Student: The target is a DUF3224 domain-containing protein from a Verrucomicrobiota bacterium, possibly just one domain of it, and the binder is a 63-residue minibinder.

Target sequence: MALAVTTTGAAPEPCYGTVQLTSQSNFQVRQAGRQTFVQFDFTGLHDICLADRSVVTGIVAGHLVQRISANGDFSLTFDEVLSYNGGTLGYRGEGILTGGNWQSHVMTVGDGTGPLAGIHGQGTFVFTGPASLTDVIYYVYTP

Starting binder: DDDLWVKIVNPPESGGKYVEAYVYRILNEDGSKKELILKERIPAVNGIFDISDLVKVIRKAAQ

The predicted pose of the binder on its target:
Amino acid sequence: MALAVTTTGAAPEPCYGTVQLTSQSNFQVRQAGRQTFVQFDFTGLHDICLADRSVVTGIVAGHLVQRISANGDFSLTFDEVLSYNGGTLGYRGEGILTGGNWQSHVMTVGDGTGPLAGIHGQGTFVFTGPASLTDVIYYVYTP
Amino acid sequence: DDDLWVKIVNPPESGGKYVEAYVYRILNEDGSKKELILKERIPAVNGIFDISDLVKVIRKAAQ
């Protein structure tokens, strides 16, 4: 589907950041045939670029659902809320590993609040460890 | 093909170096009866573990 229908100004700027989980809880797991389904709540730290191009770290809380095949292929989705300096911003993401090929997408959800107001973005992410990842998110900032 | 439930415990004495997975088999349709079938430590860093290690534990329990 077409994704770029709303770009009317300057090109979005990339933001290179990291995410580090700090807790995992409330696990639910099912084994059904050759599929394992895992879901859990998490907290963590997530870098975000502000309109002045400073990079700050917010605290995230979210929920992840993962479906894992016997051969190690998997898909996942998550949603999370980043908190920074009294404001919040939602994100939703997905990832698919098939035959060694990783594809991902992450995007902001809704409007941010306080110091995060007017921030929107989307991008991709890759895992760098069991509880860590790096992302490239192209943010746009509206007044 | 098991319908399993897992409780993850992060004991204070571990210092965040492992968690304990308690794997239960569901014994009835509404899930009110469970049987503990496996308890296993999963290596962790600051109480965070690799989901792939949990999957291995689940598959061991489901055999």

What does the site look like?

Tutor: It is mostly strands, with hydrophobic side chains such as Val29, Val38, Phe40 and Ile68, and Phe27 in a loop. The binder's first strand runs along target Phe27 to Gln31, a loop lies against target Thr22 to Gln24, and its helix covers the hydrophobic patch. All structures and binding effects here are computed, and none has been tested experimentally.

Student: Is a mutant with aspartate 1 to threonine, aspartate 2 to glutamine, isoleucine 48 to serine and isoleucine 58 to tyrosine predicted to improve on the start, our reference?

Tutor: No, it is a large step backward, with no reliable bound structure. In the reference, Ile48 rests against target Thr22, Ser23, Gln24 and Ala131, and Ile58 against Val29 and Gln31. Serine offers less nonpolar surface and tyrosine needs more room, but with four substitutions none can be singled out.

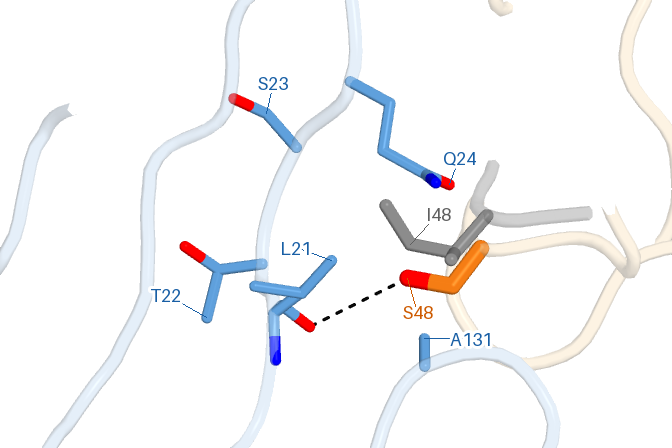
Isoleucine 48 to serine near target Leu21 to Gln24 and Ala131, with the old side chain gray, the new one orange and target residues blue. In every panel, a dashed line is a polar contact in that particular model; the text follows the consensus of the predictions, so the two can differ.

Student: Do aspartate 1 to asparagine, aspartate 50 to glycine, leucine 54 to phenylalanine and alanine 62 to arginine together strengthen the hold?

Tutor: No, predicted binding gets much weaker, and the complex is uncertain. In the reference, Asp1 hydrogen-bonds to the backbone of target Gly33, Asp50 meets Pro130 and Leu54 grazes Val29. Glycine may loosen the loop, or phenylalanine may crowd the helix face.

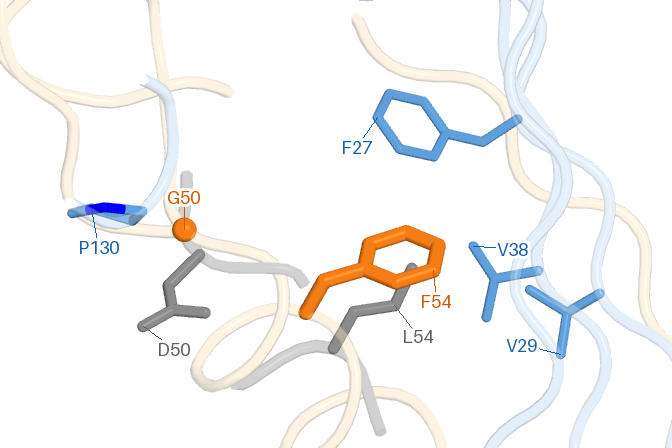
Leucine 54 to phenylalanine and aspartate 50 to glycine, with target Phe27, Val29, Val38 and Pro130.

Student: Does leucine 54 to glutamate leave binding unchanged?

Tutor: No, predicted binding drops sharply, with no dependable placement on the target. Leu54 only brushes target Val29, but its surroundings are hydrophobic, where a charge would probably be costly to bury.

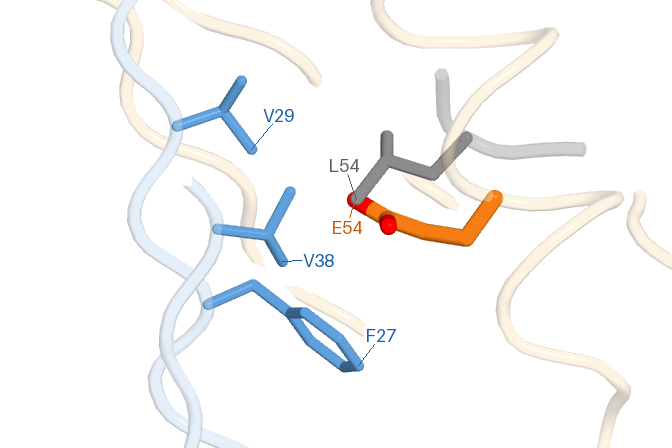
Leucine 54 to glutamate, with target Phe27, Val29 and Val38.

Student: Should isoleucine 48 to leucine bind worse than the reference?

Tutor: No, it should bind about the same. Leucine keeps the old partners and adds target Leu21. The binder's first strand gains backbone hydrogen bonds and Leu54 reaches target Phe27, while Ile58 loses Gln31. This spot seems to tolerate a similar aliphatic shape. The reference stays.

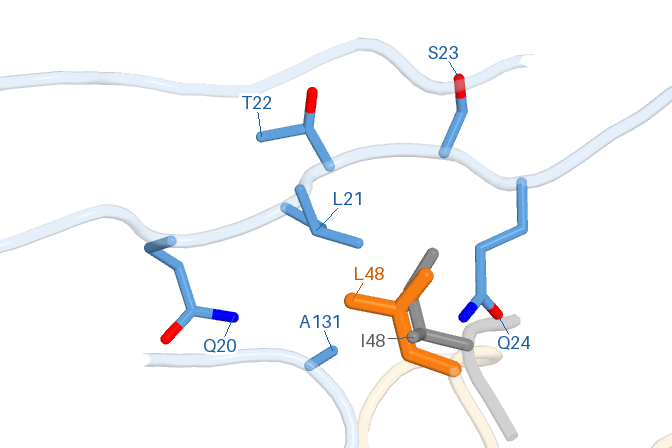
Isoleucine 48 to leucine, with target Gln20 to Gln24 and Ala131.

Student: Does phenylalanine 49 to tyrosine make it bind better?

Tutor: No, it is predicted to bind far worse, without a trustworthy bound arrangement. Phe49 lies against target Phe27, and its backbone hydrogen-bonds to Gln24. Tyrosine adds only a hydroxyl, which may land where it finds no partner.

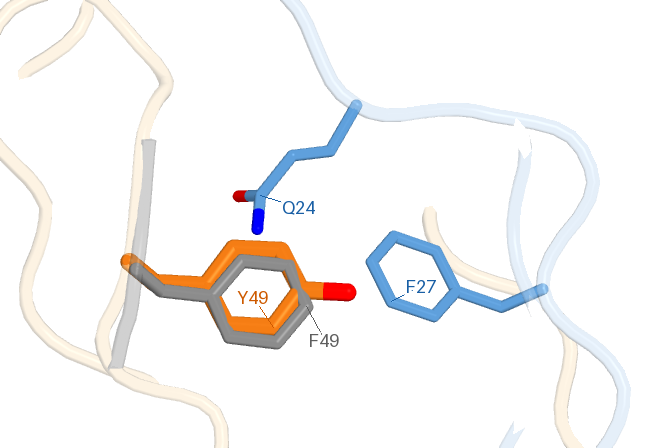
Phenylalanine 49 to tyrosine, with target Gln24 and Phe27.

Student: What is expected from aspartate 2 to glutamate, valine 6 to glutamine, isoleucine 48 to proline and arginine 59 to leucine?

Tutor: Probably greatly diminished binding, and no clear complex emerges. In the reference, Val6 sits on target Val29, and Arg59 hydrogen-bonds to the backbone of Ser69 and Ala70. Glutamine makes the first contact polar, leucine's side chain cannot make those bonds, and proline constrains the loop. Any of these could contribute.

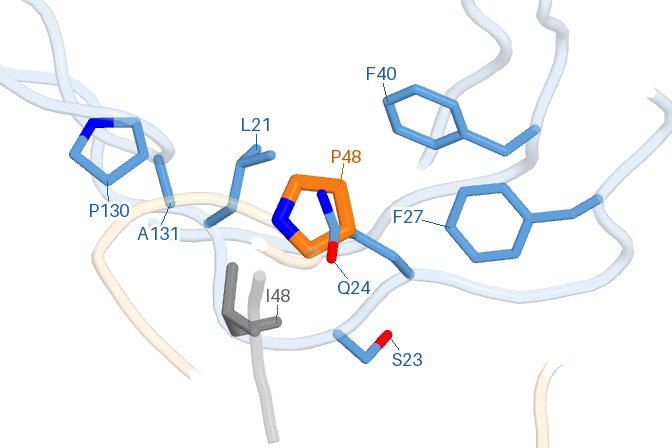
Isoleucine 48 to proline, laid onto the earlier pose, with target Leu21, Ser23, Gln24, Phe27, Phe40, Pro130 and Ala131.

Student: Are aspartate 1 to serine, leucine 4 to tyrosine, tryptophan 5 to aspartate and isoleucine 48 to valine predicted to be an improvement?

Tutor: Yes, an improvement, and this becomes the reference. Tyr4 keeps leucine's contact with target Gln31 and adds a backbone hydrogen bond to Val29. Val48 trades target Ser23 for Leu21, and Phe49 now also leans on Gln24. Ser1 gives up the bond to Gly33, and position 5 remains marginal. Better strand pairing or loop fit may explain the gain, but the credit belongs to the set.

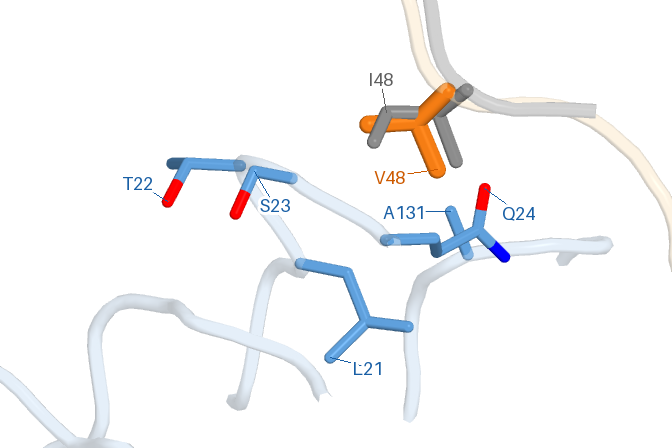
Isoleucine 48 to valine, with target Leu21 to Gln24 and Ala131.

Student: Does aspartate 30 to serine in the binder strengthen its hold?

Tutor: Yes, it strengthens predicted binding and is carried forward. Neither residue makes lasting contact with the target from this loop, and Phe49 even loses its packing against target Gln24. The contacts don't explain the gain.

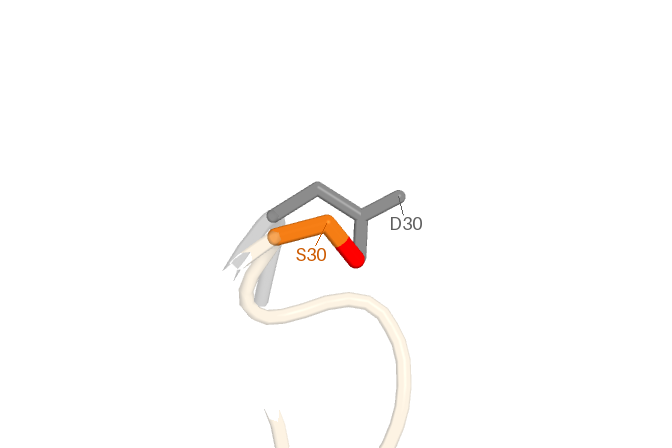
Aspartate 30 to serine, with the old binder laid onto the new pose and no target residue close enough to draw.

Student: Does leucine 38 to tyrosine in the binder leave binding unchanged?

Tutor: Yes, essentially unchanged in the prediction, so the reference stays. This position on the third strand has no consistent target partner with either side chain. Arg59 loses its bond to target Ser69, at no evident cost.

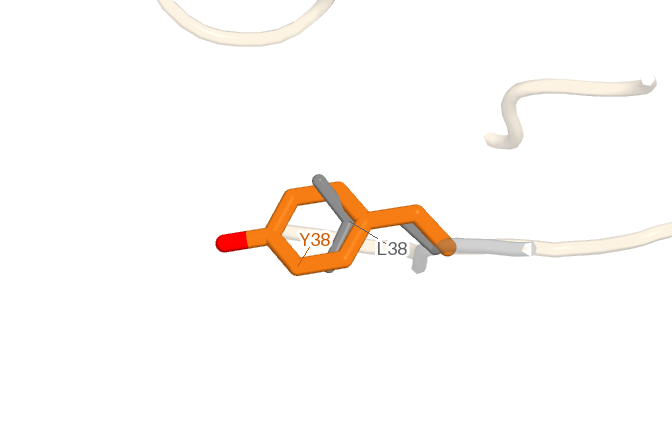
Leucine 38 to tyrosine, with no target residue close enough to draw.

Student: Should leucine 54 to alanine bind worse than the reference?

Tutor: Yes, it should be far worse. In the current reference Leu54 packs against target Val29, and alanine no longer reaches it. Ile51 picks up target Phe27 and Ile58 picks up Val29, but Val55 loses Ile68, as though the helix shifts around a gap. Avoiding charge is apparently not enough here, and nonpolar bulk matters too.

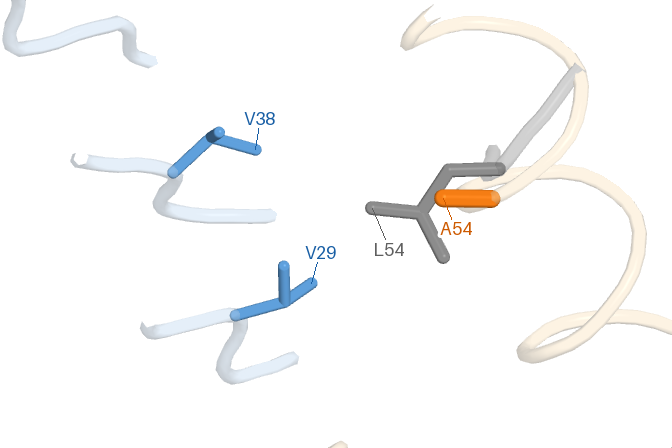
Leucine 54 to alanine, with target Val29 and Val38.

Student: Does isoleucine 51 to leucine make it bind better?

Tutor: No, predicted binding is much worse. Ile51 touches both target Val38 and Phe40, whereas leucine keeps only Phe40, and a new contact between Ile58 and target Val29 does not compensate. The two residues are isomers, so shape is the likely issue: isoleucine branches closer to the backbone.

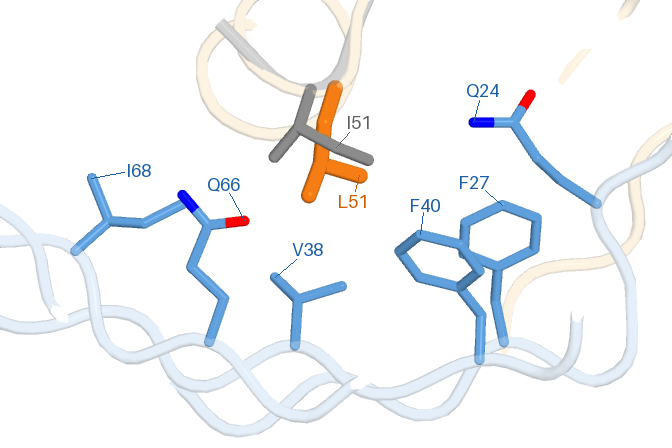
Isoleucine 51 to leucine, with target Gln24, Phe27, Val38, Phe40, Gln66 and Ile68.

Student: What is the expected outcome of alanine 62 to methionine?

Tutor: Probably improved binding, making this the new reference. Alanine, near the helix end, hardly reaches target Gln31, while methionine lies against it. Binder Ile26 also gains contact with target Arg30. The long, flexible side chain plausibly extends the buried surface at the edge of the site.

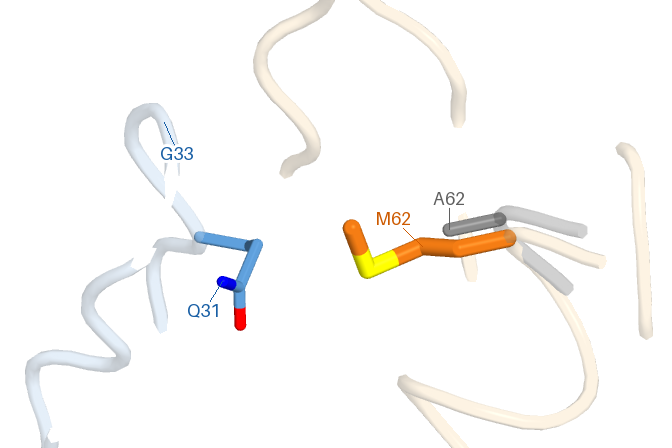
Alanine 62 to methionine, with target Gln31 and Gly33.

Student: Is leucine 54 to glutamine predicted to improve on that?

Tutor: No, it is a major step backward, with no convincing bound structure. Glutamine is uncharged and near leucine's size, but offers target Val29 a polar amide. Together with glutamate and alanine, it suggests this position needs both hydrophobicity and reach.

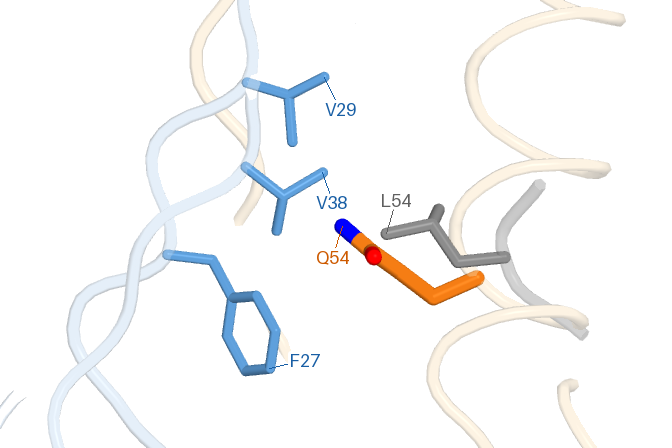
Leucine 54 to glutamine, with target Phe27, Val29 and Val38.

Student: Do serine 1 to lysine, aspartate 3 to asparagine, aspartate 50 to alanine and isoleucine 51 to alanine strengthen the hold?

Tutor: No, modelled binding gets far weaker, and the binder has no settled placement. Asparagine cannot keep Asp3's salt bridge with target Arg30, and the alanines shorten the side chains that meet Pro130, Val38 and Phe40. Position 51 is a suspect, given the leucine result, but this mutant cannot separate the causes.

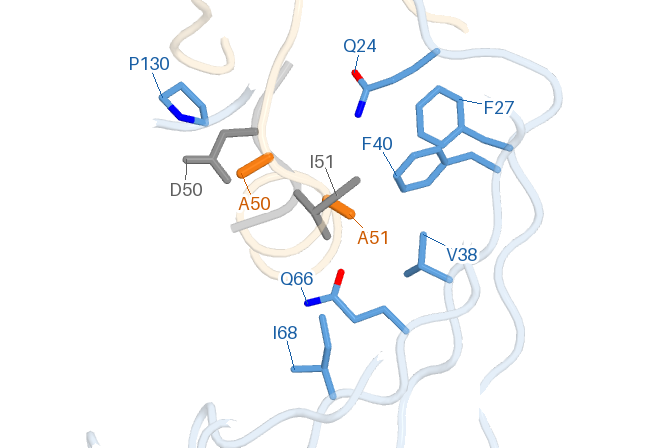
Isoleucine 51 to alanine and aspartate 50 to alanine, with target Gln24, Phe27, Val38, Phe40, Gln66, Ile68 and Pro130.

Student: Does valine 6 to leucine leave binding unchanged?

Tutor: No, predicted binding falls steeply, and the complex becomes unreliable. Val6 both nestles against target Val29 and pairs with its backbone. Leucine is larger and less inclined to form strands, so it may disturb that close pairing.

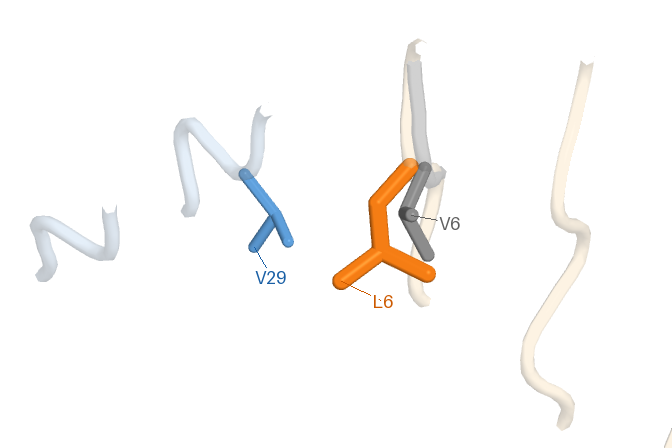
Valine 6 to leucine, laid onto the earlier pose, with target Val29.

Student: Should phenylalanine 49 to tryptophan bind worse than the reference?

Tutor: No, it is predicted to be about the same, and is not kept. Tryptophan preserves the contact with target Phe27 and the backbone bond to Gln24, although Ile26 loses target Arg30 and Arg59 loses Ser69. A larger ring fits, so tyrosine's trouble in the earlier reference more likely comes from its hydroxyl than from size.

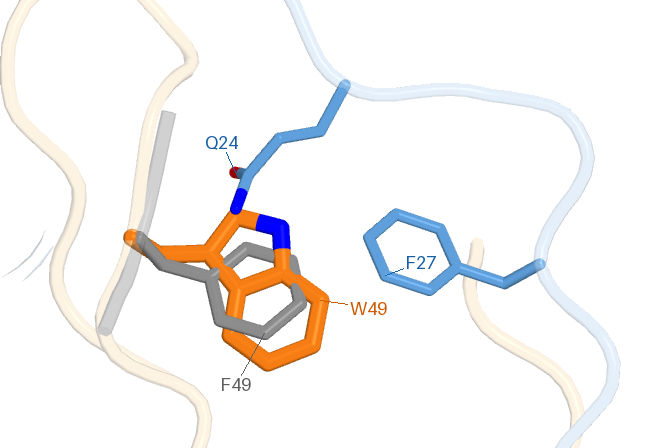
Phenylalanine 49 to tryptophan, with target Gln24 and Phe27.

Student: Which design comes out best overall?

Tutor: The one carrying Ser1, Tyr4, Asp5, Ser30, Val48 and Met62. It is predicted to bind far better than the start, with a confidently modelled interface.

Final binder: SDDYDVKIVNPPESGGKYVEAYVYRILNESGSKKELILKERIPAVNGVFDISDLVKVIRKAMQ

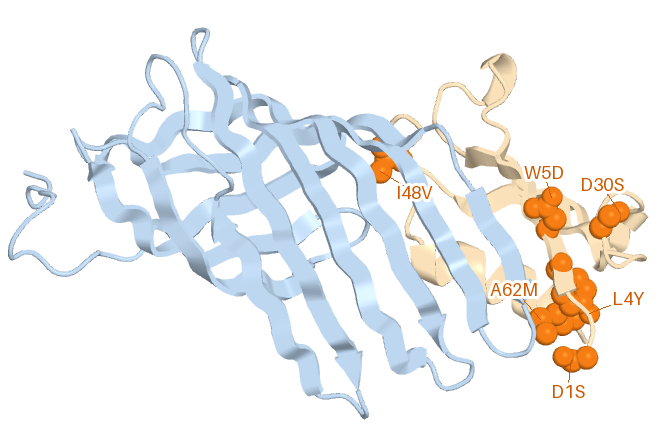
The final complex, with the target pale blue, the binder pale orange and side chains that differ from the start as orange spheres.

Student: So what does this target want from a binder?

Tutor: The predictions favor a strand paired with the backbone of target Val29 and Gln31, with compact valine at binder position 6. They favor closely fitted hydrophobic helix residues: Ile51 against target Val38 and Phe40, Leu54 against Val29, and Met62 reaching Gln31. In the binder's loop, position 48 accepts valine, isoleucine or leucine, and 49 takes phenylalanine or tryptophan against target Phe27. Asp3's salt bridge to target Arg30 and Arg59's bonds to the backbone of Ser69 and Ala70 persist in the best design, though neither residue is varied alone.

The predictions argue against charged, polar or tiny side chains at 54, tyrosine at 49, and leucine at 6 or 51, where even a conservative substitution appears to spoil the fit.